A minibinder for a Halieaceae pyridoxamine 5'-phosphate oxidase domain

A site that sets aromatic and aliphatic side chains beside histidines and charged groups poses two problems at once. A partner has to fit the nonpolar surface closely enough to exclude water, and it has to compensate any polar group that it strips of water along the way. The target here, a pyridoxamine 5'-phosphate oxidase N-terminal domain-containing protein from Halieaceae, presents such a site.

Target sequence: MAFNESLAHLLEERRIATLTTFDTNDMPHVTAVWFLFQEGALYIATSGHTEKGRNLARDPRMALCIESREDGREAGLSASGRAELLTGEAATPLARQINGKYLTPAGMEHPVVGPAFAGMSDMVVKLTPQKWISWDMEAMGAELFTPDMSIGDYFYPTLK

Starting sequence of the 63-residue helical minibinder: NEEVKKITKIIMKEVEKTGNLEENKPIVEEKAKSIVKLAIEEGVLTKKKIIYLFIFIYIIFLD

In silico complex, binder last:
Amino acid sequence: MAFNESLAHLLEERRIATLTTFDTNDMPHVTAVWFLFQEGALYIATSGHTEKGRNLARDPRMALCIESREDGREAGLSASGRAELLTGEAATPLARQINGKYLTPAGMEHPVVGPAFAGMSDMVVKLTPQKWISWDMEAMGAELFTPDMSIGDYFYPTLK
Amino acid sequence: NEEVKKITKIIMKEVEKTGNLEENKPIVEEKAKSIVKLAIEEGVLTKKKIIYLFIFIYIIFLD
């Protein structure tokens, strides 16, 4: 399973990802999460007591969407598969890595901020993607529009 | 502590604006009280910053 390597930077950057899980009625549940991509897998720190945690314990199907709209470029990656749920000693160092991606050393060492995030991270969700979807509006625009065609004549701006 | 209770009430009011809280309310309130108590004991964050910190955590971690 492969994705467009030109978008690999989205996985390393400090972005807010969108997570989809399923409730007991097969209704989608969609929330924002922090994530880490490492060794071909996506990792999310959360708590087993949250709705997303309970959903994944019952139904491991999930998807994670990571996108950019900064600098006027719209691009993204979507990964889907089945969750592996890690707790205890298996989860603790990964949760620290995930939080350390978004918190500075000063944040991790802060007497309130550090413990607050650590206390919310009793479970790590591991996704080994079974399927990738990617899109890149700048690359697509370059293929569709020539110098004699203006994208603004055909598309409203979608910034933000 | 009355200050803990007061700040926790403000946090829960703000969290309720984000959507359906009823099934998770006791757990979310417990976490809010814990963070508020720690923040007051440490004395390094303003009331406003404590509220914003928890709201950010709630969005990312607690739904």

All structures and binding effects described here are predicted by computation, not measured in a laboratory. Each mutant is made from the running best and compared with it.

Changing the binder's Asp63 to Glu is predicted to strengthen binding. This terminal residue gives up a salt bridge with target Lys52, and instead rests against target Thr31 and makes a backbone hydrogen bond to target His29. The extra methylene may let the chain end settle more comfortably. Glu63 enters the running best.

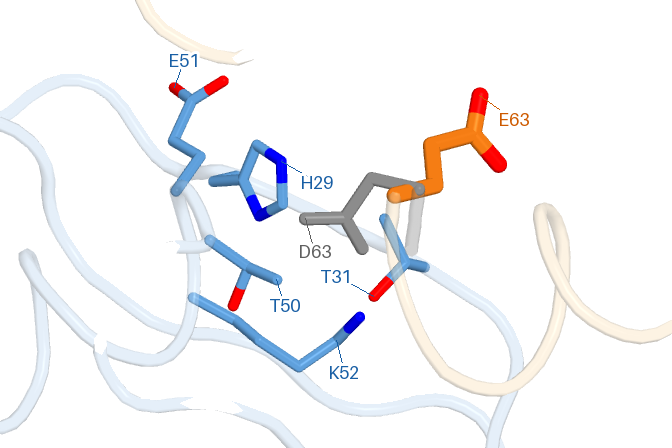
Asp63 to Glu near target His29, Thr31 and Lys52, with the old side chain gray, the new one orange and target residues blue. In every panel, a dashed line is a polar contact in that particular model; the discussion ignores those that don't recur across predictions.

Phe61 to Ile is expected to weaken the complex. In the binder's third helix, the phenyl ring nestles among target Trp34, Ala45, Phe117 and Met120, while the backbone hydrogen-bonds to target Thr46. The mutant cannot be placed reliably, perhaps because a smaller, branched side chain underfills this pocket. Phe61 stays.

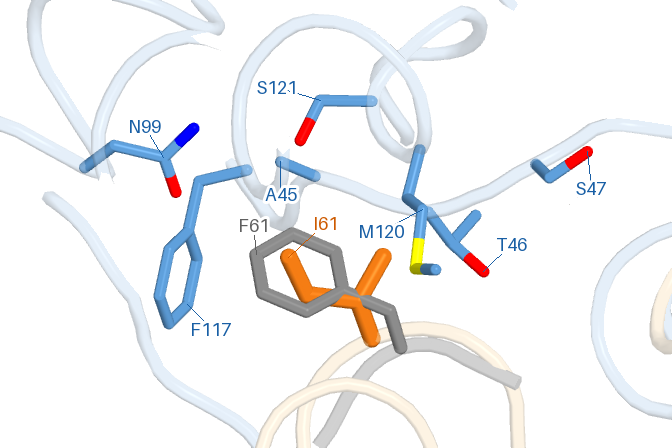
Phe61 to Ile near target Ala45, Thr46, Phe117 and Met120.

With Phe61 changed to Ser and Glu63 to Gln, the binder is predicted to bind far more weakly. No dependable bound structure emerges. Serine removes the pocket-filling ring and glutamine removes a charge near target His29 and Thr31. The ring seems the greater loss, but the effects are not separated, and both substitutions are dropped.

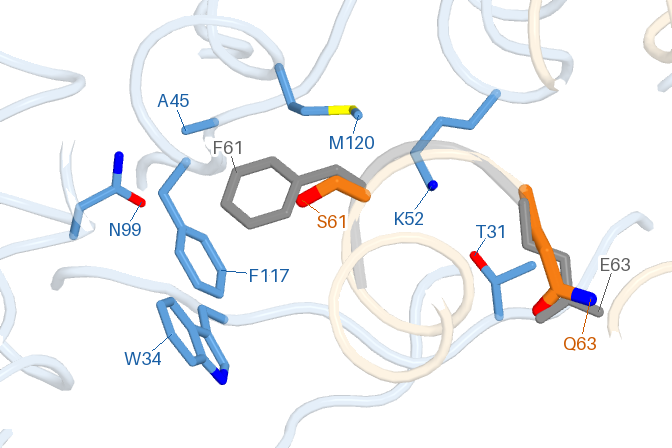
Phe61 to Ser and Glu63 to Gln, with target Thr31, Trp34, Lys52 and Phe117.

Asn24 to Tyr together with Phe61 to Ile weakens the computed binding. Tyr24, in the second helix, spreads across target His49, Thr50, Glu51 and Arg54, keeping a hydrogen bond to Arg54 but losing one to the Glu51 backbone. Ile61 retains most of the pocket contacts but misses target Trp34. Binder Lys31 also loses its bond to target Gly119, and binder Leu53 parts from target Phe117. The broader tyrosine contact apparently cannot repay these losses, and neither substitution is kept.

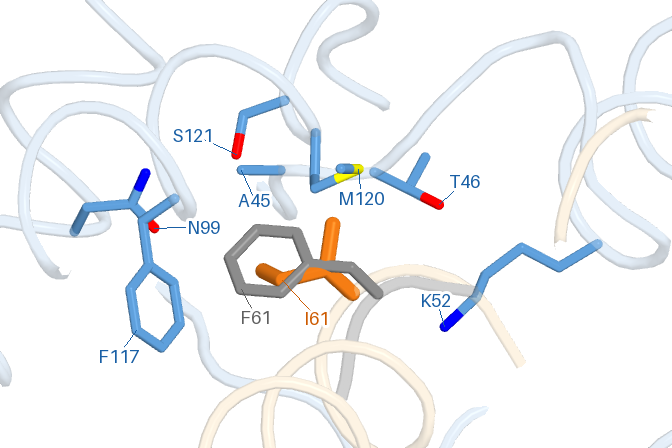
Phe61 to Ile in the double mutant, near target Ala45, Thr46, Phe117 and Met120.

Val44 to Ile is expected to weaken the complex greatly. This binder loop valine only grazes target His110, Pro111 and Val112, yet one added carbon leaves the binding mode uncertain. Such light contacts do not explain the result. Val44 remains.

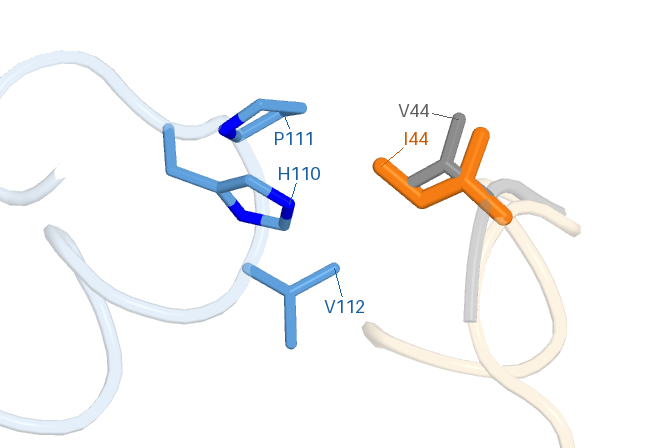
Val44 to Ile beside target His110, Pro111 and Val112.

Following Ile27 to His, the binder is predicted to bind about as strongly as before. Both side chains lie against target His49, and histidine adds packing and a hydrogen bond with target Ser47. Hydrogen bonds from binder Asn24 to target Glu51 and binder Glu63 to target His29 disappear, which may cancel the gain. The running best keeps Ile27.

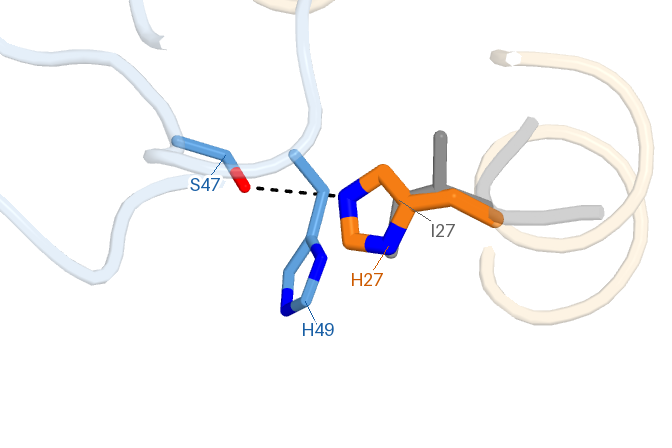
Ile27 to His beside target Ser47 and His49.

Ile27 to Ala combined with Ile60 to Leu sharply weakens the modelled binding, and no convincing complex forms. Alanine shortens the side chain that meets target His49, while leucine moves the branch point of one fitted against target Ile16, Ala32, Val33 and Trp34. Either lost reach or altered shape could be responsible. Both isoleucines stay.

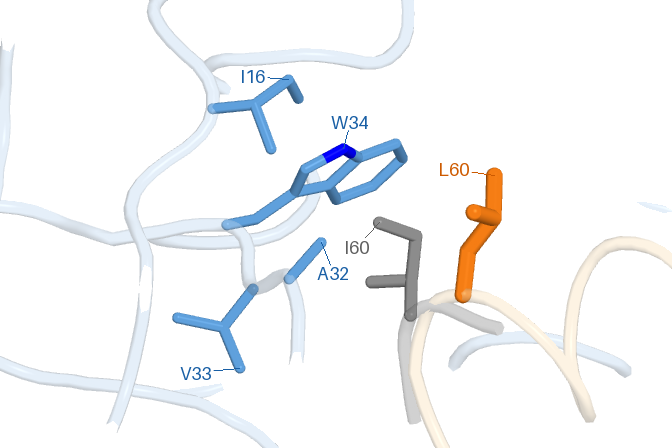
Ile60 to Leu among target Ile16, Ala32, Val33 and Trp34.

Lys31 to Leu is expected to leave the complex much weaker. From the second helix, lysine lays its hydrocarbon stem on target Met120 and hydrogen-bonds to the backbone of target Gly119. Leucine offers only the hydrocarbon, which may be why the mutant has no well-defined placement. Lys31 is retained.

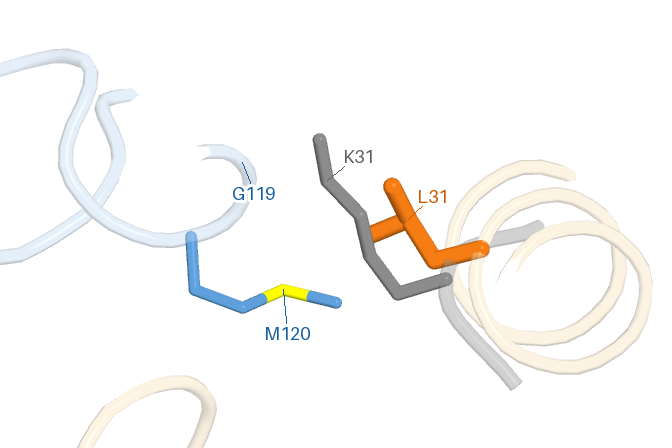
Lys31 to Leu near target Gly119 and Met120.

Following Phe56 to Arg, the binder is predicted to hold the target far more weakly. The ring, in the third helix, contacts target Trp34 and Phe117. The mutant's geometry is uncertain, but burying a charge against these aromatics would probably carry a heavy desolvation cost. Phe56 stays.

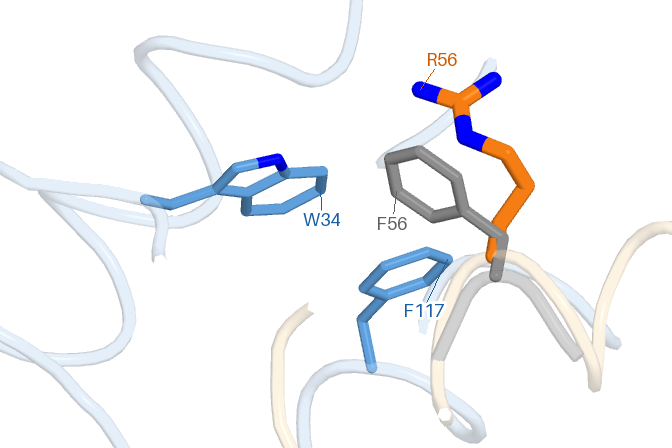
Phe56 to Arg beside target Trp34 and Phe117.

Leu53 to Trp greatly weakens the predicted binding. Leucine meets target Phe117 about a helical turn before binder Phe56, whereas the mutant finds no reliable fit. Tryptophan is also largely nonpolar, so its bulk is the likelier difficulty. Leu53 is kept.

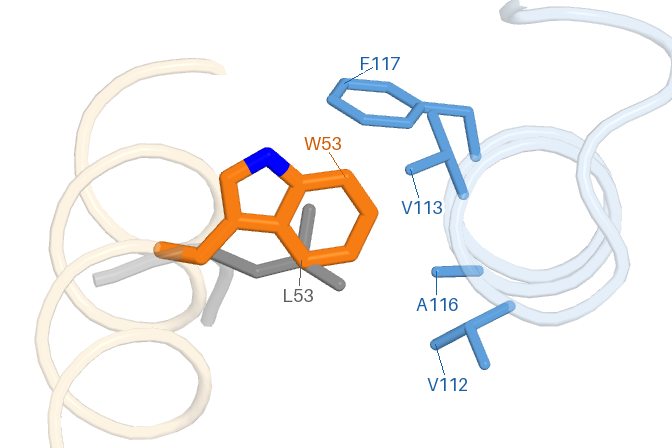
Leu53 to Trp near target Val112, Val113, Ala116 and Phe117.

Ile35 to Leu with Leu38 to Glu is expected to weaken the complex severely. Along the second helix, Ile35 covers target Ala116 and Met120, and Leu38 covers target Val112 and Pro115. The mutant yields no trustworthy arrangement. A carboxylate suits this nonpolar stretch poorly, though the new branching at position 35 may also matter. Both substitutions are discarded.

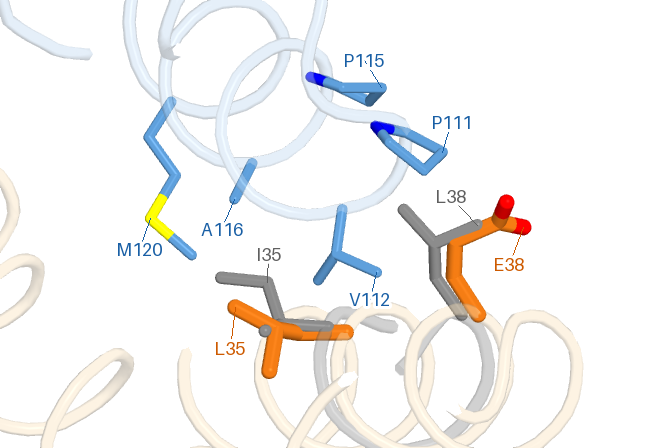
Ile35 to Leu and Leu38 to Glu, with target Val112, Pro115, Ala116 and Met120.

After Val15 to Ala and Ile57 to Ala, the binder is predicted to bind more strongly. Position 15, in the first helix, has no lasting target contact in either form. Ala57 still touches target Phe117 and Met120 but no longer Ala116. Farther off, binder Asn20 gains hydrogen bonds to target His29 and Glu51. Binder Glu23 loses its salt bridge with target Arg54 and approaches the like-charged target Glu51, binder Asn24 loses its bond to that arginine, and binder Lys31 leaves target Met120. The smaller side chains may let the binder reseat, although neither can be credited alone. Both are carried forward.

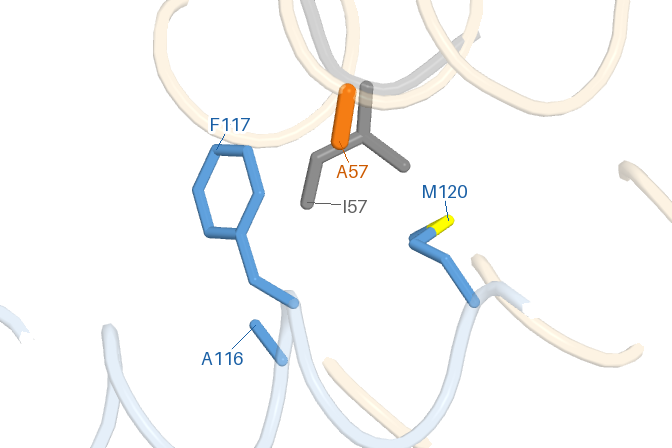
Ile57 to Ala near target Ala116, Phe117 and Met120.

Glu23 to Asp with Asn24 to Arg greatly weakens the computed binding. Asp23 merely brushes target Arg54, without the former backbone hydrogen bond or the packing against target Glu51. Arg24 still touches target Thr50 but drops the bond to the Glu51 backbone. Binder Asn20 loses its hydrogen bonds to target His29 and Glu51, and binder Glu63 its own to His29. The polar network seems to unravel as a unit, and the pair is rejected.

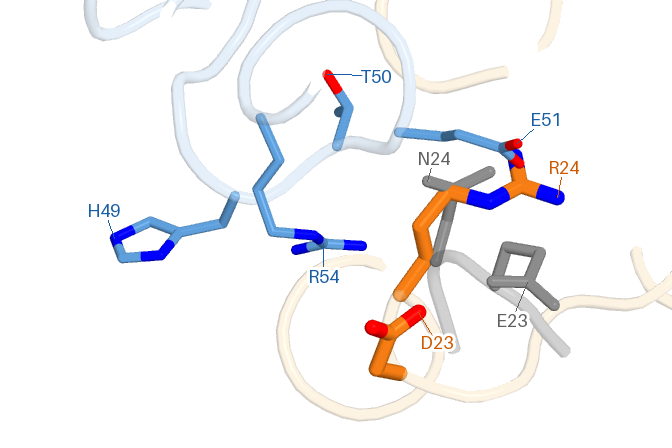
Glu23 to Asp and Asn24 to Arg, with target His49, Thr50, Glu51 and Arg54.

Glu23 to Lys with Ile35 to Val is expected to strengthen the complex. Lys23 replaces a like-charge encounter with a salt bridge to target Glu51 and preserves the backbone hydrogen bond to target Arg54. Val35 stays on target Ala116 but releases target Met120, which binder Lys31 touches again. The charge reversal is a plausible source of the gain, though it is not tested alone. Both substitutions join the running best.

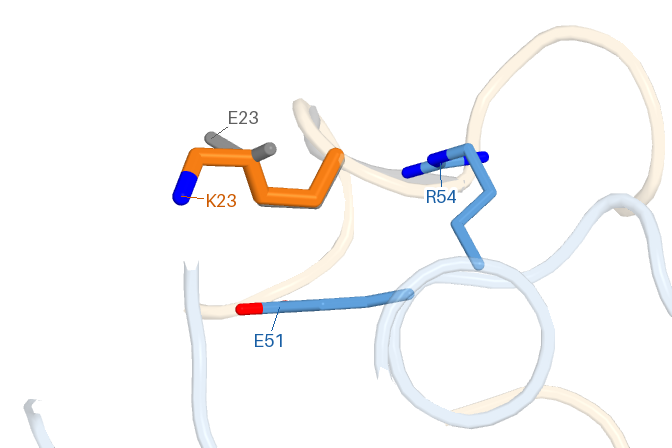
Glu23 to Lys beside target Glu51 and Arg54.

Following Glu42 to Asp, the binder is predicted to bind more weakly. Glutamate, in the second helix, lies against target Pro111 and Val112, whereas aspartate reaches only Val112. The charge is the same, so length appears to be what counts. Glu42 stays.

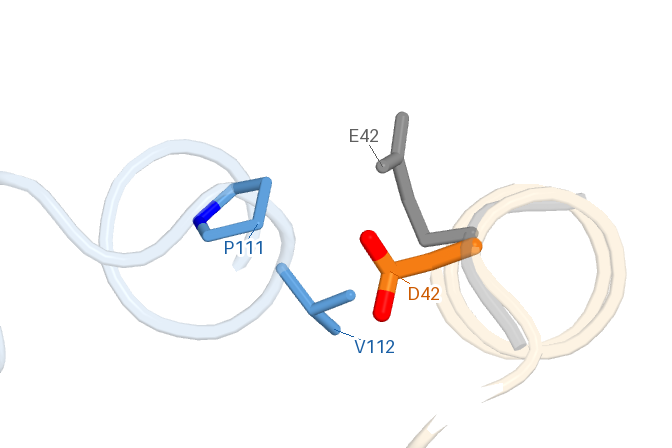
Glu42 to Asp beside target Pro111 and Val112.

Glu63 to Asn strengthens the modelled binding. The backbone hydrogen bond to target His29 goes, and asparagine only skims target His29, Thr31 and Lys52. These contacts do not account for the improvement, although a small neutral group may cost less to desolvate. Asn63 is adopted.

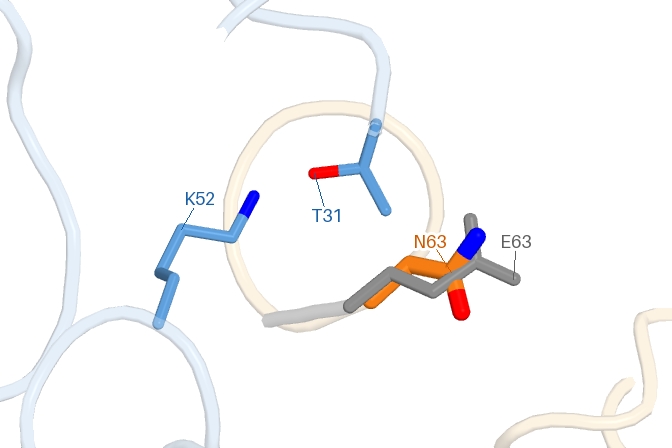
Glu63 to Asn near target Thr31 and Lys52.

Asn63 to Phe is expected to weaken the complex greatly. The ring settles against target Thr31, but binder Asn20 loses its hydrogen bond to target Glu51 and binder Ile60 parts from target Ile16. Making room for a bulky terminus may displace more useful contacts. Asn63 remains.

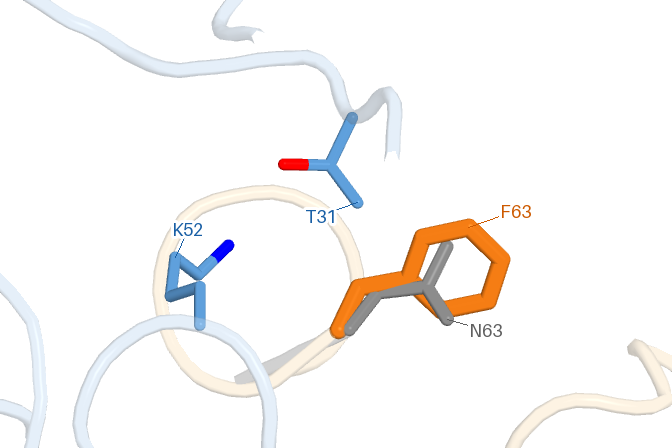
Asn63 to Phe near target Thr31 and Lys52.

The best design overall carries Val15 to Ala, Glu23 to Lys, Ile35 to Val, Ile57 to Ala and Asp63 to Asn. It is predicted to bind far more strongly than the starting design, and its interface is modelled with confidence.

Final sequence: NEEVKKITKIIMKEAEKTGNLEKNKPIVEEKAKSVVKLAIEEGVLTKKKIIYLFIFAYIIFLN

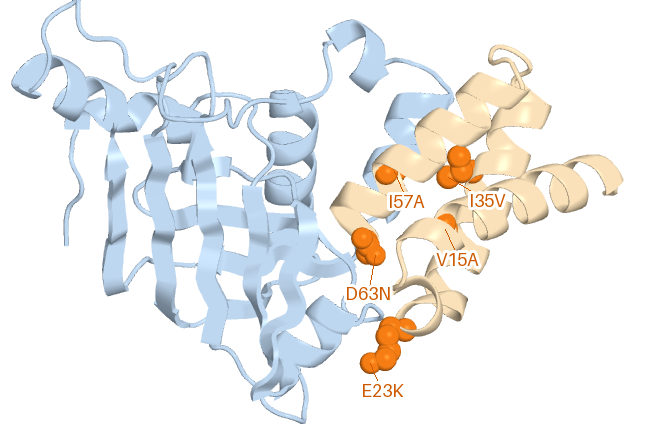
The final complex, with the target pale blue, the binder pale orange and side chains that differ from the start as orange spheres.

For this target, the predictions favor a closely fitted nonpolar core around target Trp34, Phe117 and Met120. The binder supplies it with aromatic rings at positions 56 and 61, medium aliphatic side chains at 53 and 60, and as little as alanine at 57. Alongside, binder Val35 and Leu38 cover the nonpolar target helix, Glu42 has the length to reach target Pro111, and Lys31 combines packing with a hydrogen bond to the target backbone.

At the polar edge, the predictions favor binder Asn20 and Asn24 as hydrogen-bonding partners, a positive charge at 23 opposite target Glu51, and a small neutral amide at 63, while position 27 accepts isoleucine or histidine. They argue against charges facing the nonpolar core, smaller side chains at 42 and 61, and added bulk at 44, 53 and 63.